# Minibinder variants against a ParB/Srx family protein

The target was a ParB/Srx family N-terminal domain-containing protein from Bacillaceae.

Target sequence: MAFDYTNLKEYSLDIDELRNYFYKHYRLNFKYFDQWIDGWIKVFKNAEKDTAIQINNLKKTGFPDFEVYRQNVHFGRVTFKFNFIIEGAKDYVKNSNIKQKKIKANQFSEQIKWSKESGTTTHDINNPIFLTTLPMEDYMYVVIDGNHRLTKLLAKGATEVSCIDIHPMEIINHNILMFTIDKAIYAFMVEHKAFQQHLNLNIHPHEALFNSSNINNAFKKMNVG

Starting binder: MKRSKEIQKWINENLKNEENFDKLAEFLRRQYGDEAEKIIKAIKKKVEKGEEFTEEELMYIFF

The two are predicted to dock like this:
């Protein structure tokens, strides 16, 4: 069965196919690469199981009236959609000390992926635009909330846009992604990109990097005797 | 999210090496641009004092 997450169907991962895909496309010069991949395979199997439960529950109760931003991503032969829960992002921002920043208008479509969205909005156009890391693609970031406001601001000739940049680990650790498989794929991609950069720069000993992995839910403690 | 104090101390000792710290700073500047300078400064102060990193600082140290 191919990895087709976008239709809210129950998915069955082909473990051999997924493992081969990781070795072919996500290779790292990493002392613990085999263990790291084994750990991620376990994460994906567990996430698939939990997501199947989530989907079955939604079929029974109906989908909540959440505003969801869907970002297409490619993973193996399958296009997945990250389902960002906008209310989850707003709750995180409300309950955190995260600060707004001004981002130059020309960064949108250069380093920040966004969608031109026409239509009527009653929201204050001065409310900050939410963005986070896009761990794949040619962009560094993606707008997850405020594409309508951004469209209007840019049409009016704004040279700067007020934004909140949500750290990718906060996306993973909070209720911002709808499905467990969304979290797992996002976390893997974020971690792979970060680990590739750390290994290329030789910043940390490989043991420290491996113990930082999300394969055990957040930062894994290293056993040092 | 408890970290072993030993792991915290080990990361702290590794970053006392100026070359290693400069590489971390390069990673943060690539990823976060001008905003990285505040985080770099905070991490540097903790390294100099041998203090434990906050969870936010650890997120930036690794991601």
């Amino acid at each position: 069965m191919a990895f087709d997450y976008t239709n809210l169907k129950e998915y069955s991962l082909d473990i051999d196919e997924l493992r081969n895909y990781f070795y072919k496309h996500y290779r790292l010069n990493f002392k613990y690469f085999d263990q790291w991949i084994d750990g991620w395979i376990k994460v994906f199997k567990n996430a698939e199981k939990d997501t199947a439960i989530q989907i079955n529950n939604l079929k029974k109760t109906g989908f909540p009236d959440f505003e969801v931003y869907r970002q297409n991503v490619h993973f193996g032969r399958v296009t997945f959609k990250f389902n960002f829960i906008i209310e989850g992002a707003k709750d995180y921002v409300k309950n955190s000390n995260i600060k707004q920043k001004k981002i130059k208008a020309n960064q949108f479509s250069e380093q920040i992926k966004w969608s031109k969205e026409s239509g009527t909005t009653t929201h204050d156009i001065n409310n900050p635009i939410f963005l986070t890391t896009l761990p794949m693609e040619d962009y560094m970031y993606v707008v997850i909330d405020g594409n309508h406001r951004l469209t209007k601001l840019l049409a009016k000739g704004a040279t700067e846009v007020s934004c909140i940049d949500i750290h990718p680990m906060e996306i993973i650790n909070h209720n911002i992604l709808m499905f467990t498989i969304d979290k797992a794929i996002y976390a893997f991609m974020v971690e792979h990109k970060a680990f590739q950069q750390h290994l290329n720069l030789n910043i940390h000993p490989h043991e420290a990097l491996f113990n930082s992995s999300n394969i055990n839910n957040a930062f894994k403690k290293m056993n040092v005797g | 999210m408890k970290r072993s104090k030993e792991i915290q101390k080990w990361i702290n000792e590794n970053l006392k090496n100026e070359e290693n710290f400069d590489k971390l700073a390069e990673f943060l500047r690539r990823q976060y641009g001008d905003e990285a300078e505040k985080i770099i400064k905070a991490i540097k102060k903790k390294v100099e004092k041998g203090e434990e990193f906050t969870e936010e600082e650890l997120m930036y140290i690794f991601f």

All structures and outcomes here came from computational predictions of the interface, not from measurements.

## The binder's C-terminal end and first two helices

Round 1 changed binder Met59 to Leu, Tyr60 to Ser and Phe63 to Met. Met59 had rested against target His167, Met169 and Glu170, Tyr60 against target His167, and Phe63 against target Met169, Glu191 and Phe195. The mutant was predicted to bind far less avidly than the template, meaning the best design so far. No reliable placement emerged, possibly because two aromatic rings were removed together.

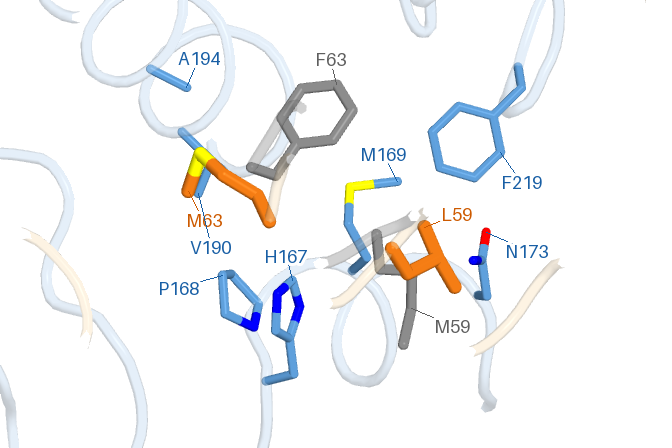
Phe63 to Met and Met59 to Leu, overlaid on the template's pose near target His167, Met169 and Ala194, with old side chains gray, new ones orange and target residues blue. The close-ups each come from a single predicted structure, whose polar contacts are dashed; a bond that most other predictions lack is treated as absent in the text.

Round 2 changed binder Trp10 to Asn, Asn14 to Phe and Arg30 to Val. Trp10 had covered target Pro205, Glu207 and Ala208, Asn14 had hydrogen-bonded to the backbone of target Ile203, and Arg30 had grazed target Met140 and Leu201. The computed verdict was reduced binding. Phe14 lay against target Ile203, His204 and Pro205, while Asn10 and Val30 made no lasting contact, and binder Ile61 lost its backbone hydrogen bond to target His198. A phenyl ring cannot replace an amide's hydrogen bond, which may have contributed.

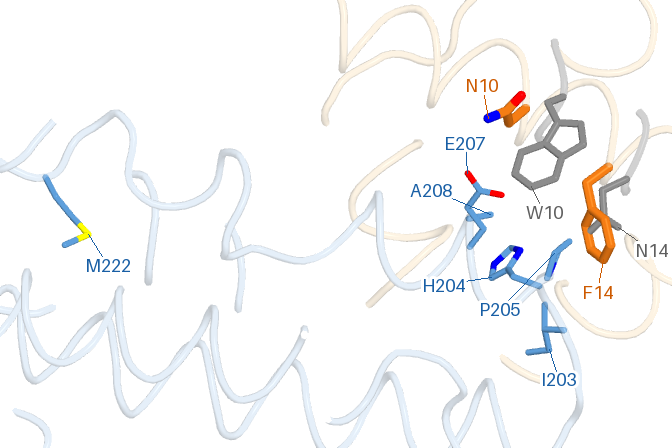
Asn14 to Phe and Trp10 to Asn beside target Ile203, His204, Pro205 and Glu207.

Round 3 changed binder Arg3 to Lys, Leu24 to Lys and Arg30 to Pro. All had made light contacts: Arg3 with target Lys221, Leu24 with target His198 and Ile203, and Arg30 with target Met140 and Leu201. The edits seemed to leave predicted affinity far lower. The binder could not be placed with confidence. Proline in helix 2, or a charge replacing leucine, could have disturbed the fold.

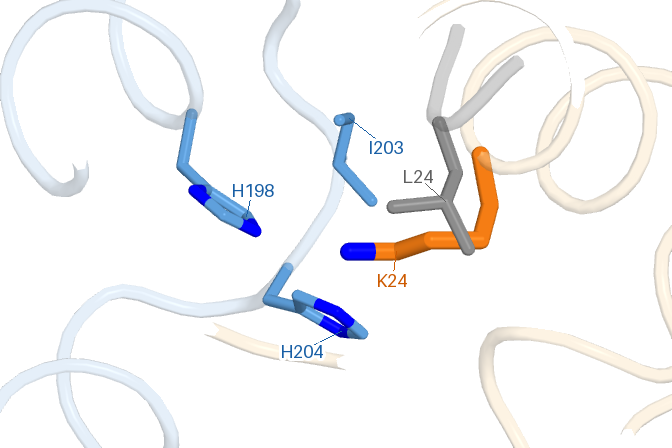
Leu24 to Lys beside target His198, Ile203 and His204.

Round 4 changed binder Gln31 to Val and Met59 to His. Gln31 had shared a backbone hydrogen bond with target Tyr141, and Met59 had lain across target His167, Met169 and Glu170. After these edits, the binder showed a large predicted loss in affinity. Its position was uncertain. Histidine may have been a poor substitute for flexible, nonpolar methionine, though valine also suits a helix less well than glutamine.

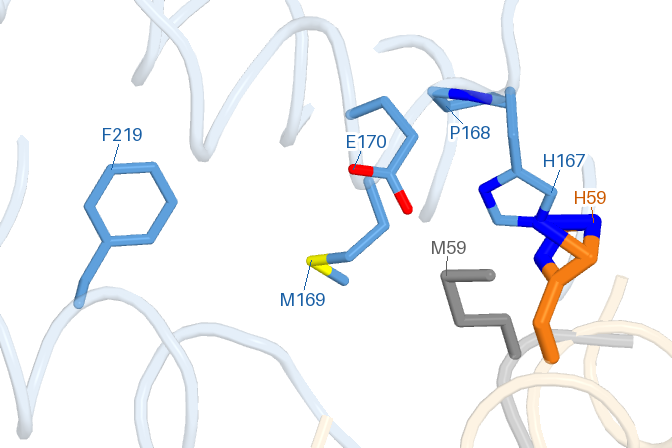
Met59 to His beside target His167, Pro168, Met169 and Glu170.

Round 5 changed binder Ser4 to Asp, Ile7 to Gln and Phe62 to Val. Only Phe62 had made steady contacts, lying against target His204 and Ser212 with a backbone hydrogen bond to target His198. This binder was predicted to underperform the template by a wide margin. No dependable complex was obtained. Valine may have left the ring's space unfilled, but that edit was not tested alone.

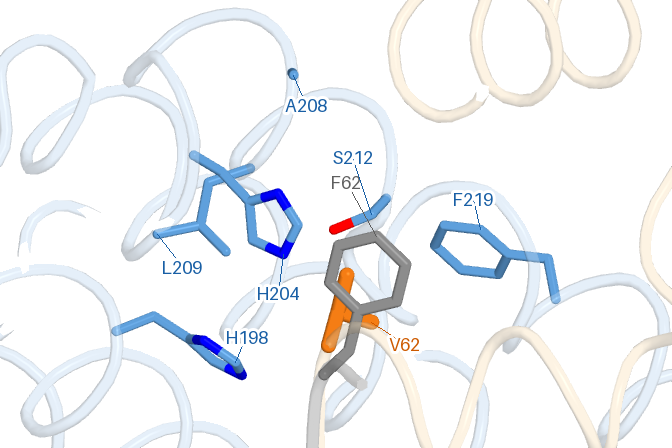
Phe62 to Val among target His198, His204, Leu209 and Ser212.

Round 6 changed binder Arg3 to Tyr and Phe63 to Arg. Arg3 had brushed target Lys221, and Phe63 had nestled against target Met169, Glu191 and Phe195. With these edits, recognition of the target was expected to deteriorate sharply. The model settled on no clear arrangement. Arginine's charge probably suited this largely nonpolar patch poorly, despite the nearby glutamate.

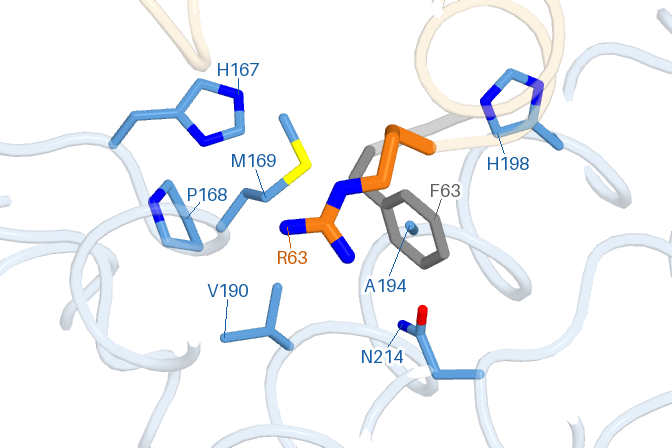
Phe63 to Arg near target Met169, Val190, Ala194 and His198.

## Along helix 1

Round 7 changed only binder Leu15 to Tyr, where the leucine had just reached target His204. The mutant was predicted to bind much less avidly than the template. It had no trustworthy placement. So slight a contact did not explain the loss; perhaps the larger ring crowded the binder's core or the interface.

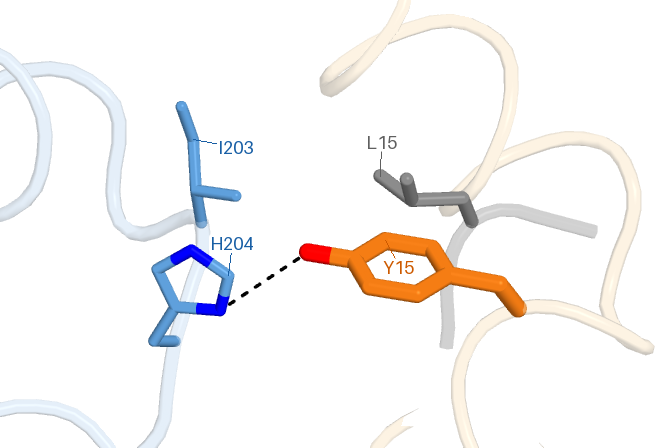
Leu15 to Tyr beside target Ile203 and His204.

Round 8 changed binder Ser4 to Asp, Glu6 to Phe and Ile7 to Ala, none of which had consistently touched the target. The modelled verdict was greatly reduced binding. Asp4 grazed target Asn211, and binder Asn14 gained a hydrogen bond to target His204, but binder Glu35 and Met59 lost contact with target Lys101 and Glu170, respectively. These shifts hardly accounted for the size of the drop, which may have reflected changes within helix 1.

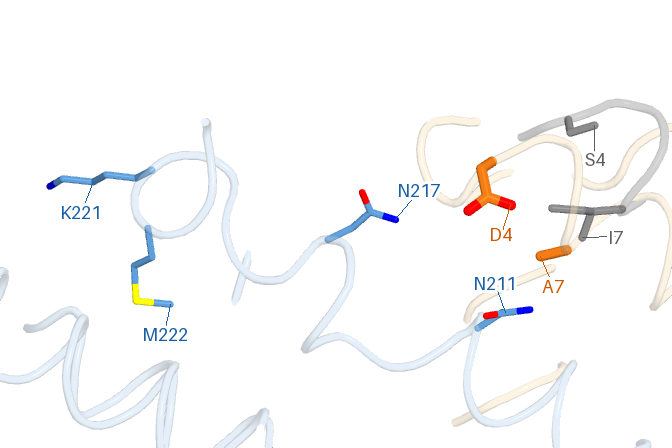
Ile7 to Ala and Ser4 to Asp near target Asn211, Asn217 and Lys221.

## The middle helices and the terminal residue

Round 9 changed binder Glu35 to Lys in helix 3, where the glutamate had leaned on target Lys101. The edit appeared to leave computed affinity lower. Lys35 put a positive charge close to that target lysine. Repulsion likely outweighed a new contact between binder Lys23 and target Ile203 and a new hydrogen bond between binder Gln31 and target Gln197.

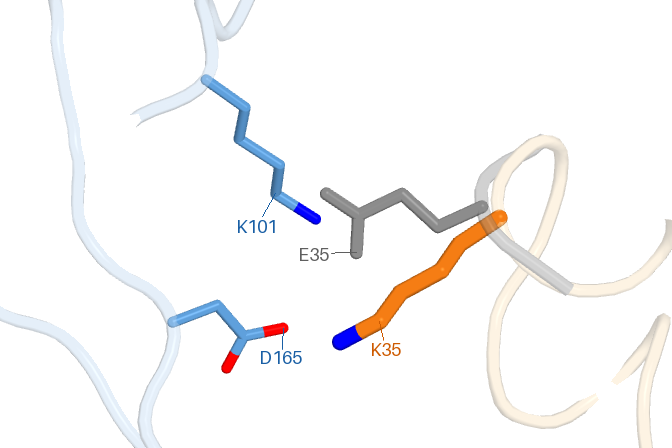
Glu35 to Lys near target Lys101 and Asp165.

Round 10 changed binder Leu24 to Ser and Phe27 to His in helix 2. Leu24 had skimmed target His198 and Ile203, while Phe27 had pressed against both and against target Gln197. The binder then showed a predicted loss in affinity. His27 kept target Gln197 and His198 but not Ile203, which Ser24 only grazed. Binder Gln31 lost its backbone hydrogen bond to target Tyr141, although contacts with target His167 and His204 were gained elsewhere. The smaller, polar pair probably offered too little hydrophobic surface.

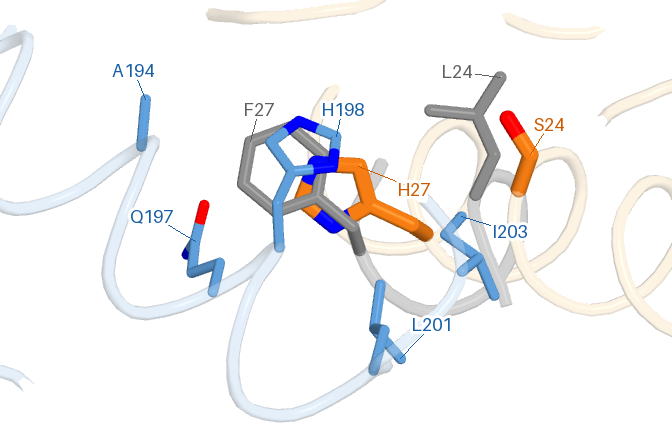
Phe27 to His and Leu24 to Ser beside target Gln197, His198 and Ile203.

Round 11 changed only binder Phe63 to Asn, replacing the ring that had met target Met169, Glu191 and Phe195. This binder was predicted to fall far short of the template. It could not be positioned reliably. The single edit suggested that the patch needed a large nonpolar side chain, consistent with rounds 1 and 6, where methionine and arginine had replaced the ring.

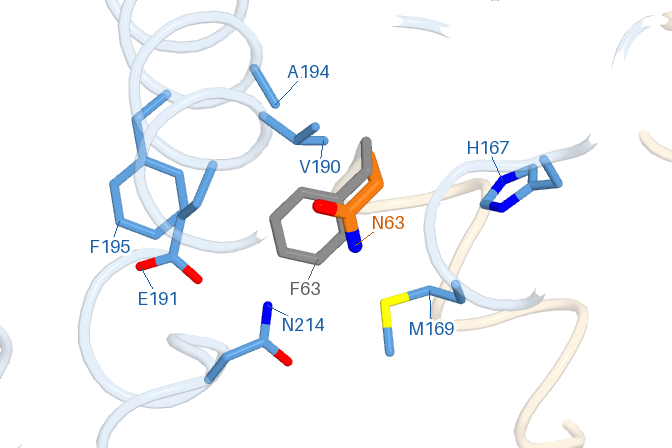
Phe63 to Asn among target Met169, Glu191, Ala194 and Phe195.

## The target surface from Asn202 to Asn216

Round 12, still working from the starting design, changed binder Asn20 to Arg in helix 2. Asn20 had lightly touched target Asn202 and Ile203. With this edit, recognition of the target was predicted to improve, and the variant became the template. Arg20 additionally brushed target Pro205, and binder Tyr32 settled against target His167. A subtle adjustment of fit may have helped, but the contacts gave no firm explanation.

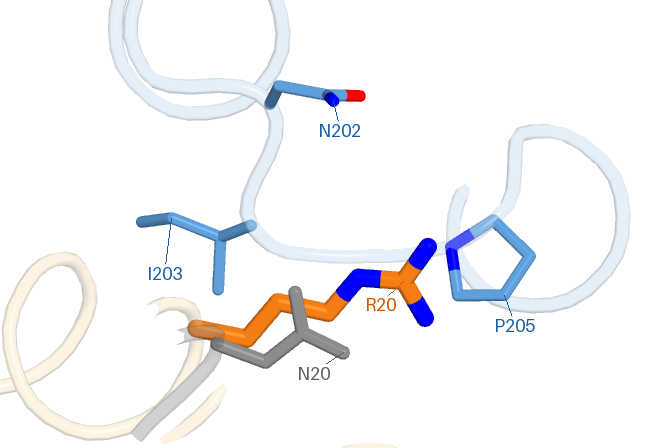
Asn20 to Arg beside target Asn202, Ile203 and Pro205.

Round 13 changed binder Trp10 to Thr and Arg20 back to Asn. In this template, Trp10 had lain on target Glu207 and Ala208, and Arg20 had skimmed target Asn202, Ile203 and Pro205. The mutant was predicted to bind more avidly, and both edits were carried forward. Thr10 only grazed target Pro205 and Ala208, and Asn20 resumed its earlier light contacts. Binder Lys23 gained a hydrogen bond to the backbone of target Leu201, and binder Ile11 and Gln31 met target His204 and Met140, respectively, while binder Leu24 eased off target Ile203.

Thr10 was now the only difference from the start, so the predicted gain over that design belonged to it. Removing the bulky indole may have let neighbouring residues sit better.

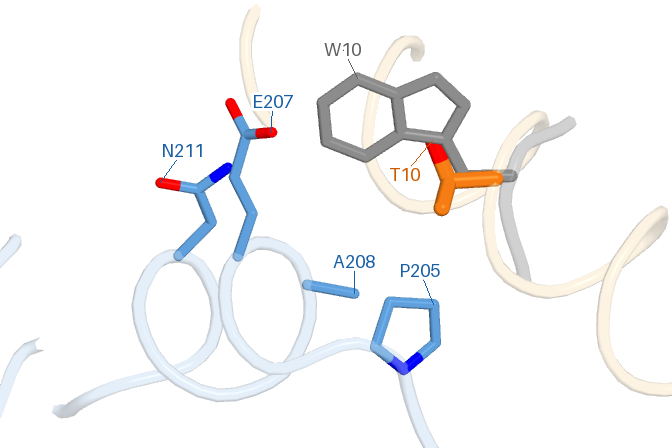
Trp10 to Thr near target Pro205, Glu207 and Ala208.

Round 14 changed binder Arg3 to Ser, Ile7 to Gln and Thr10 to Ile. Arg3 had brushed target Asn211 and Asn216, Ile7 had come to rest on target Asn211, and Thr10 had grazed target Pro205 and Ala208. The edits seemed to leave predicted affinity higher, and all three entered the template.

Gln7 lay against target Ala208 and Asn211, hydrogen-bonding to the backbone of the former and to the latter. Ser3 made no lasting contact, and Ile10 touched only lightly. Binder Lys2 formed a salt bridge with target Glu207 and binder Met1 met target Asn216, while binder Ile11 left target His204. The new polar pairings plausibly helped, though no edit was isolated.

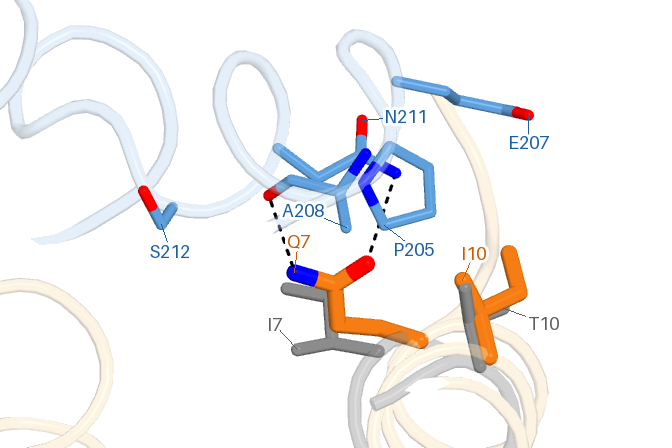
Ile7 to Gln and Thr10 to Ile near target Pro205, Glu207, Ala208 and Asn211.

## Contacts across the four helices

Round 15 changed binder Gln7 to Glu and Phe27 to Arg. Gln7 had hydrogen-bonded to target Ala208 and Asn211, and Phe27 had covered target Gln197 and His198. After these edits, the binder showed a steep loss in computed affinity. No convincing bound arrangement remained. Glutamate lacks glutamine's hydrogen-bond donor, and arginine put a charge where a ring had been; either could have been responsible.

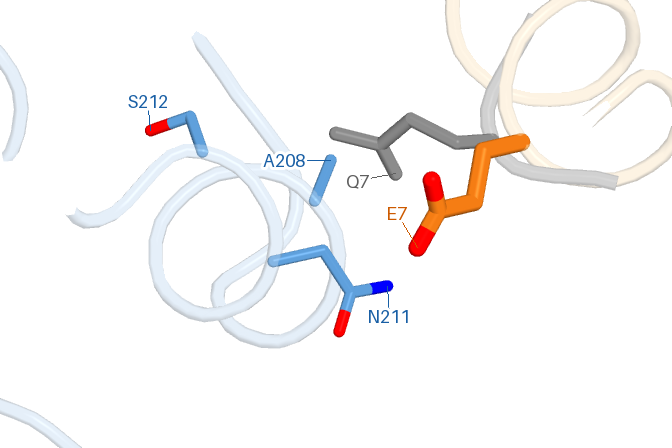
Gln7 to Glu, overlaid on the template's pose beside target Ala208, Asn211 and Ser212.

Round 16 changed binder Gln7 to Asn and Met59 to Phe. Gln7 had bridged target Ala208 and Asn211, and Met59 had spanned target His167, Met169 and Glu170. This binder was predicted to underperform the template greatly. Asn7 kept only target Asn211, and Phe59 lay on target Pro168 and Met169. Binder Gln31 lost its contacts with target Thr133 and Tyr141, and binder Tyr32 its hydrogen bond to target His167. The shorter amide probably lacked reach, while the rigid ring may have displaced helix 2.

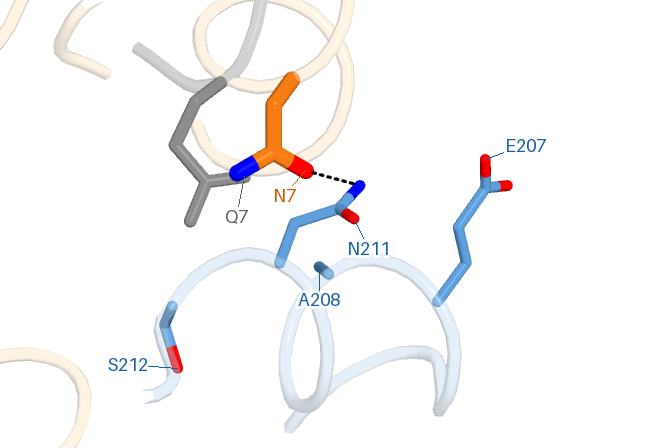
Gln7 to Asn beside target Ala208, Asn211 and Ser212.

Round 17 changed binder Asn20 to Gly, Leu24 to Lys and Glu35 to His. Asn20 had grazed target Asn202 and Ile203, Leu24 had skimmed target His198, Ile203 and His204, and Glu35 had rested on target Lys101. With these edits, recognition was expected to deteriorate severely. The binder's placement was unresolved. Glycine could have loosened helix 2, Lys24 again replaced a nonpolar residue, and His35 removed a complementary charge.

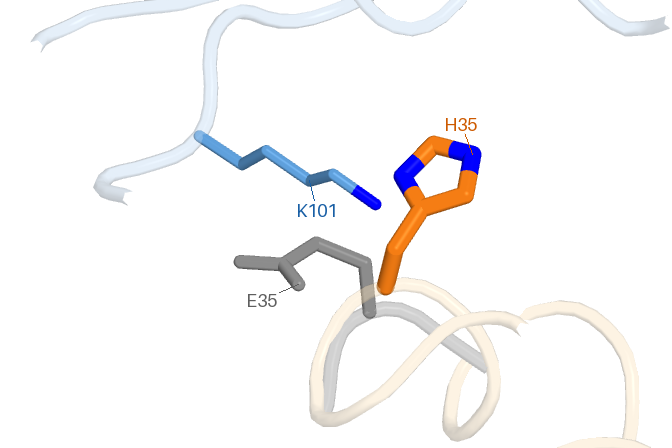
Glu35 to His, overlaid on the template's pose beside target Lys101.

## The whole interface

The best design came from round 14 and was predicted to bind far better than the start. Its net edits were Arg3 to Ser, Ile7 to Gln and Trp10 to Ile.

Final binder: MKSSKEQQKIINENLKNEENFDKLAEFLRRQYGDEAEKIIKAIKKKVEKGEEFTEEELMYIFF

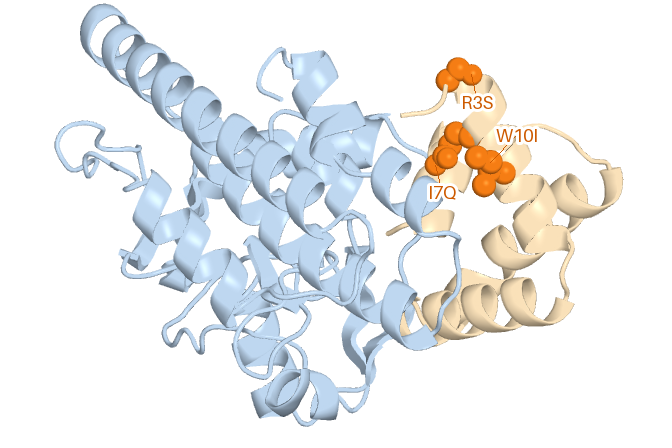
The final complex, with the target pale blue, the binder pale orange and side chains differing from the start as orange spheres.

The predictions favored a hydrophobic, aromatic C-terminal end on the binder. The clearest case was Phe63, against target Met169, Glu191, Ala194 and Phe195. Combined edits also supported keeping binder Phe62 near target His204 and Leu209, Met59 and Tyr60 by target His167, and Phe27 on target Gln197 and His198.

Around these, the predictions favored matched polar groups: binder Gln7 reaching target Ala208 and Asn211, Asn14 bonding to the backbone of target Ile203, and acidic Glu35 facing target Lys101. Binder Lys2, Lys23, Gln31 and Tyr32 supplied further polar links, and position 10 did well with threonine or isoleucine in place of tryptophan.

They disfavored a small polar residue at binder position 63, a positive charge at 35 and tyrosine at 15. Less certainly, because other edits came with them, they also argued against polar residues at 24 and 27, rings at 59 and proline within helix 2.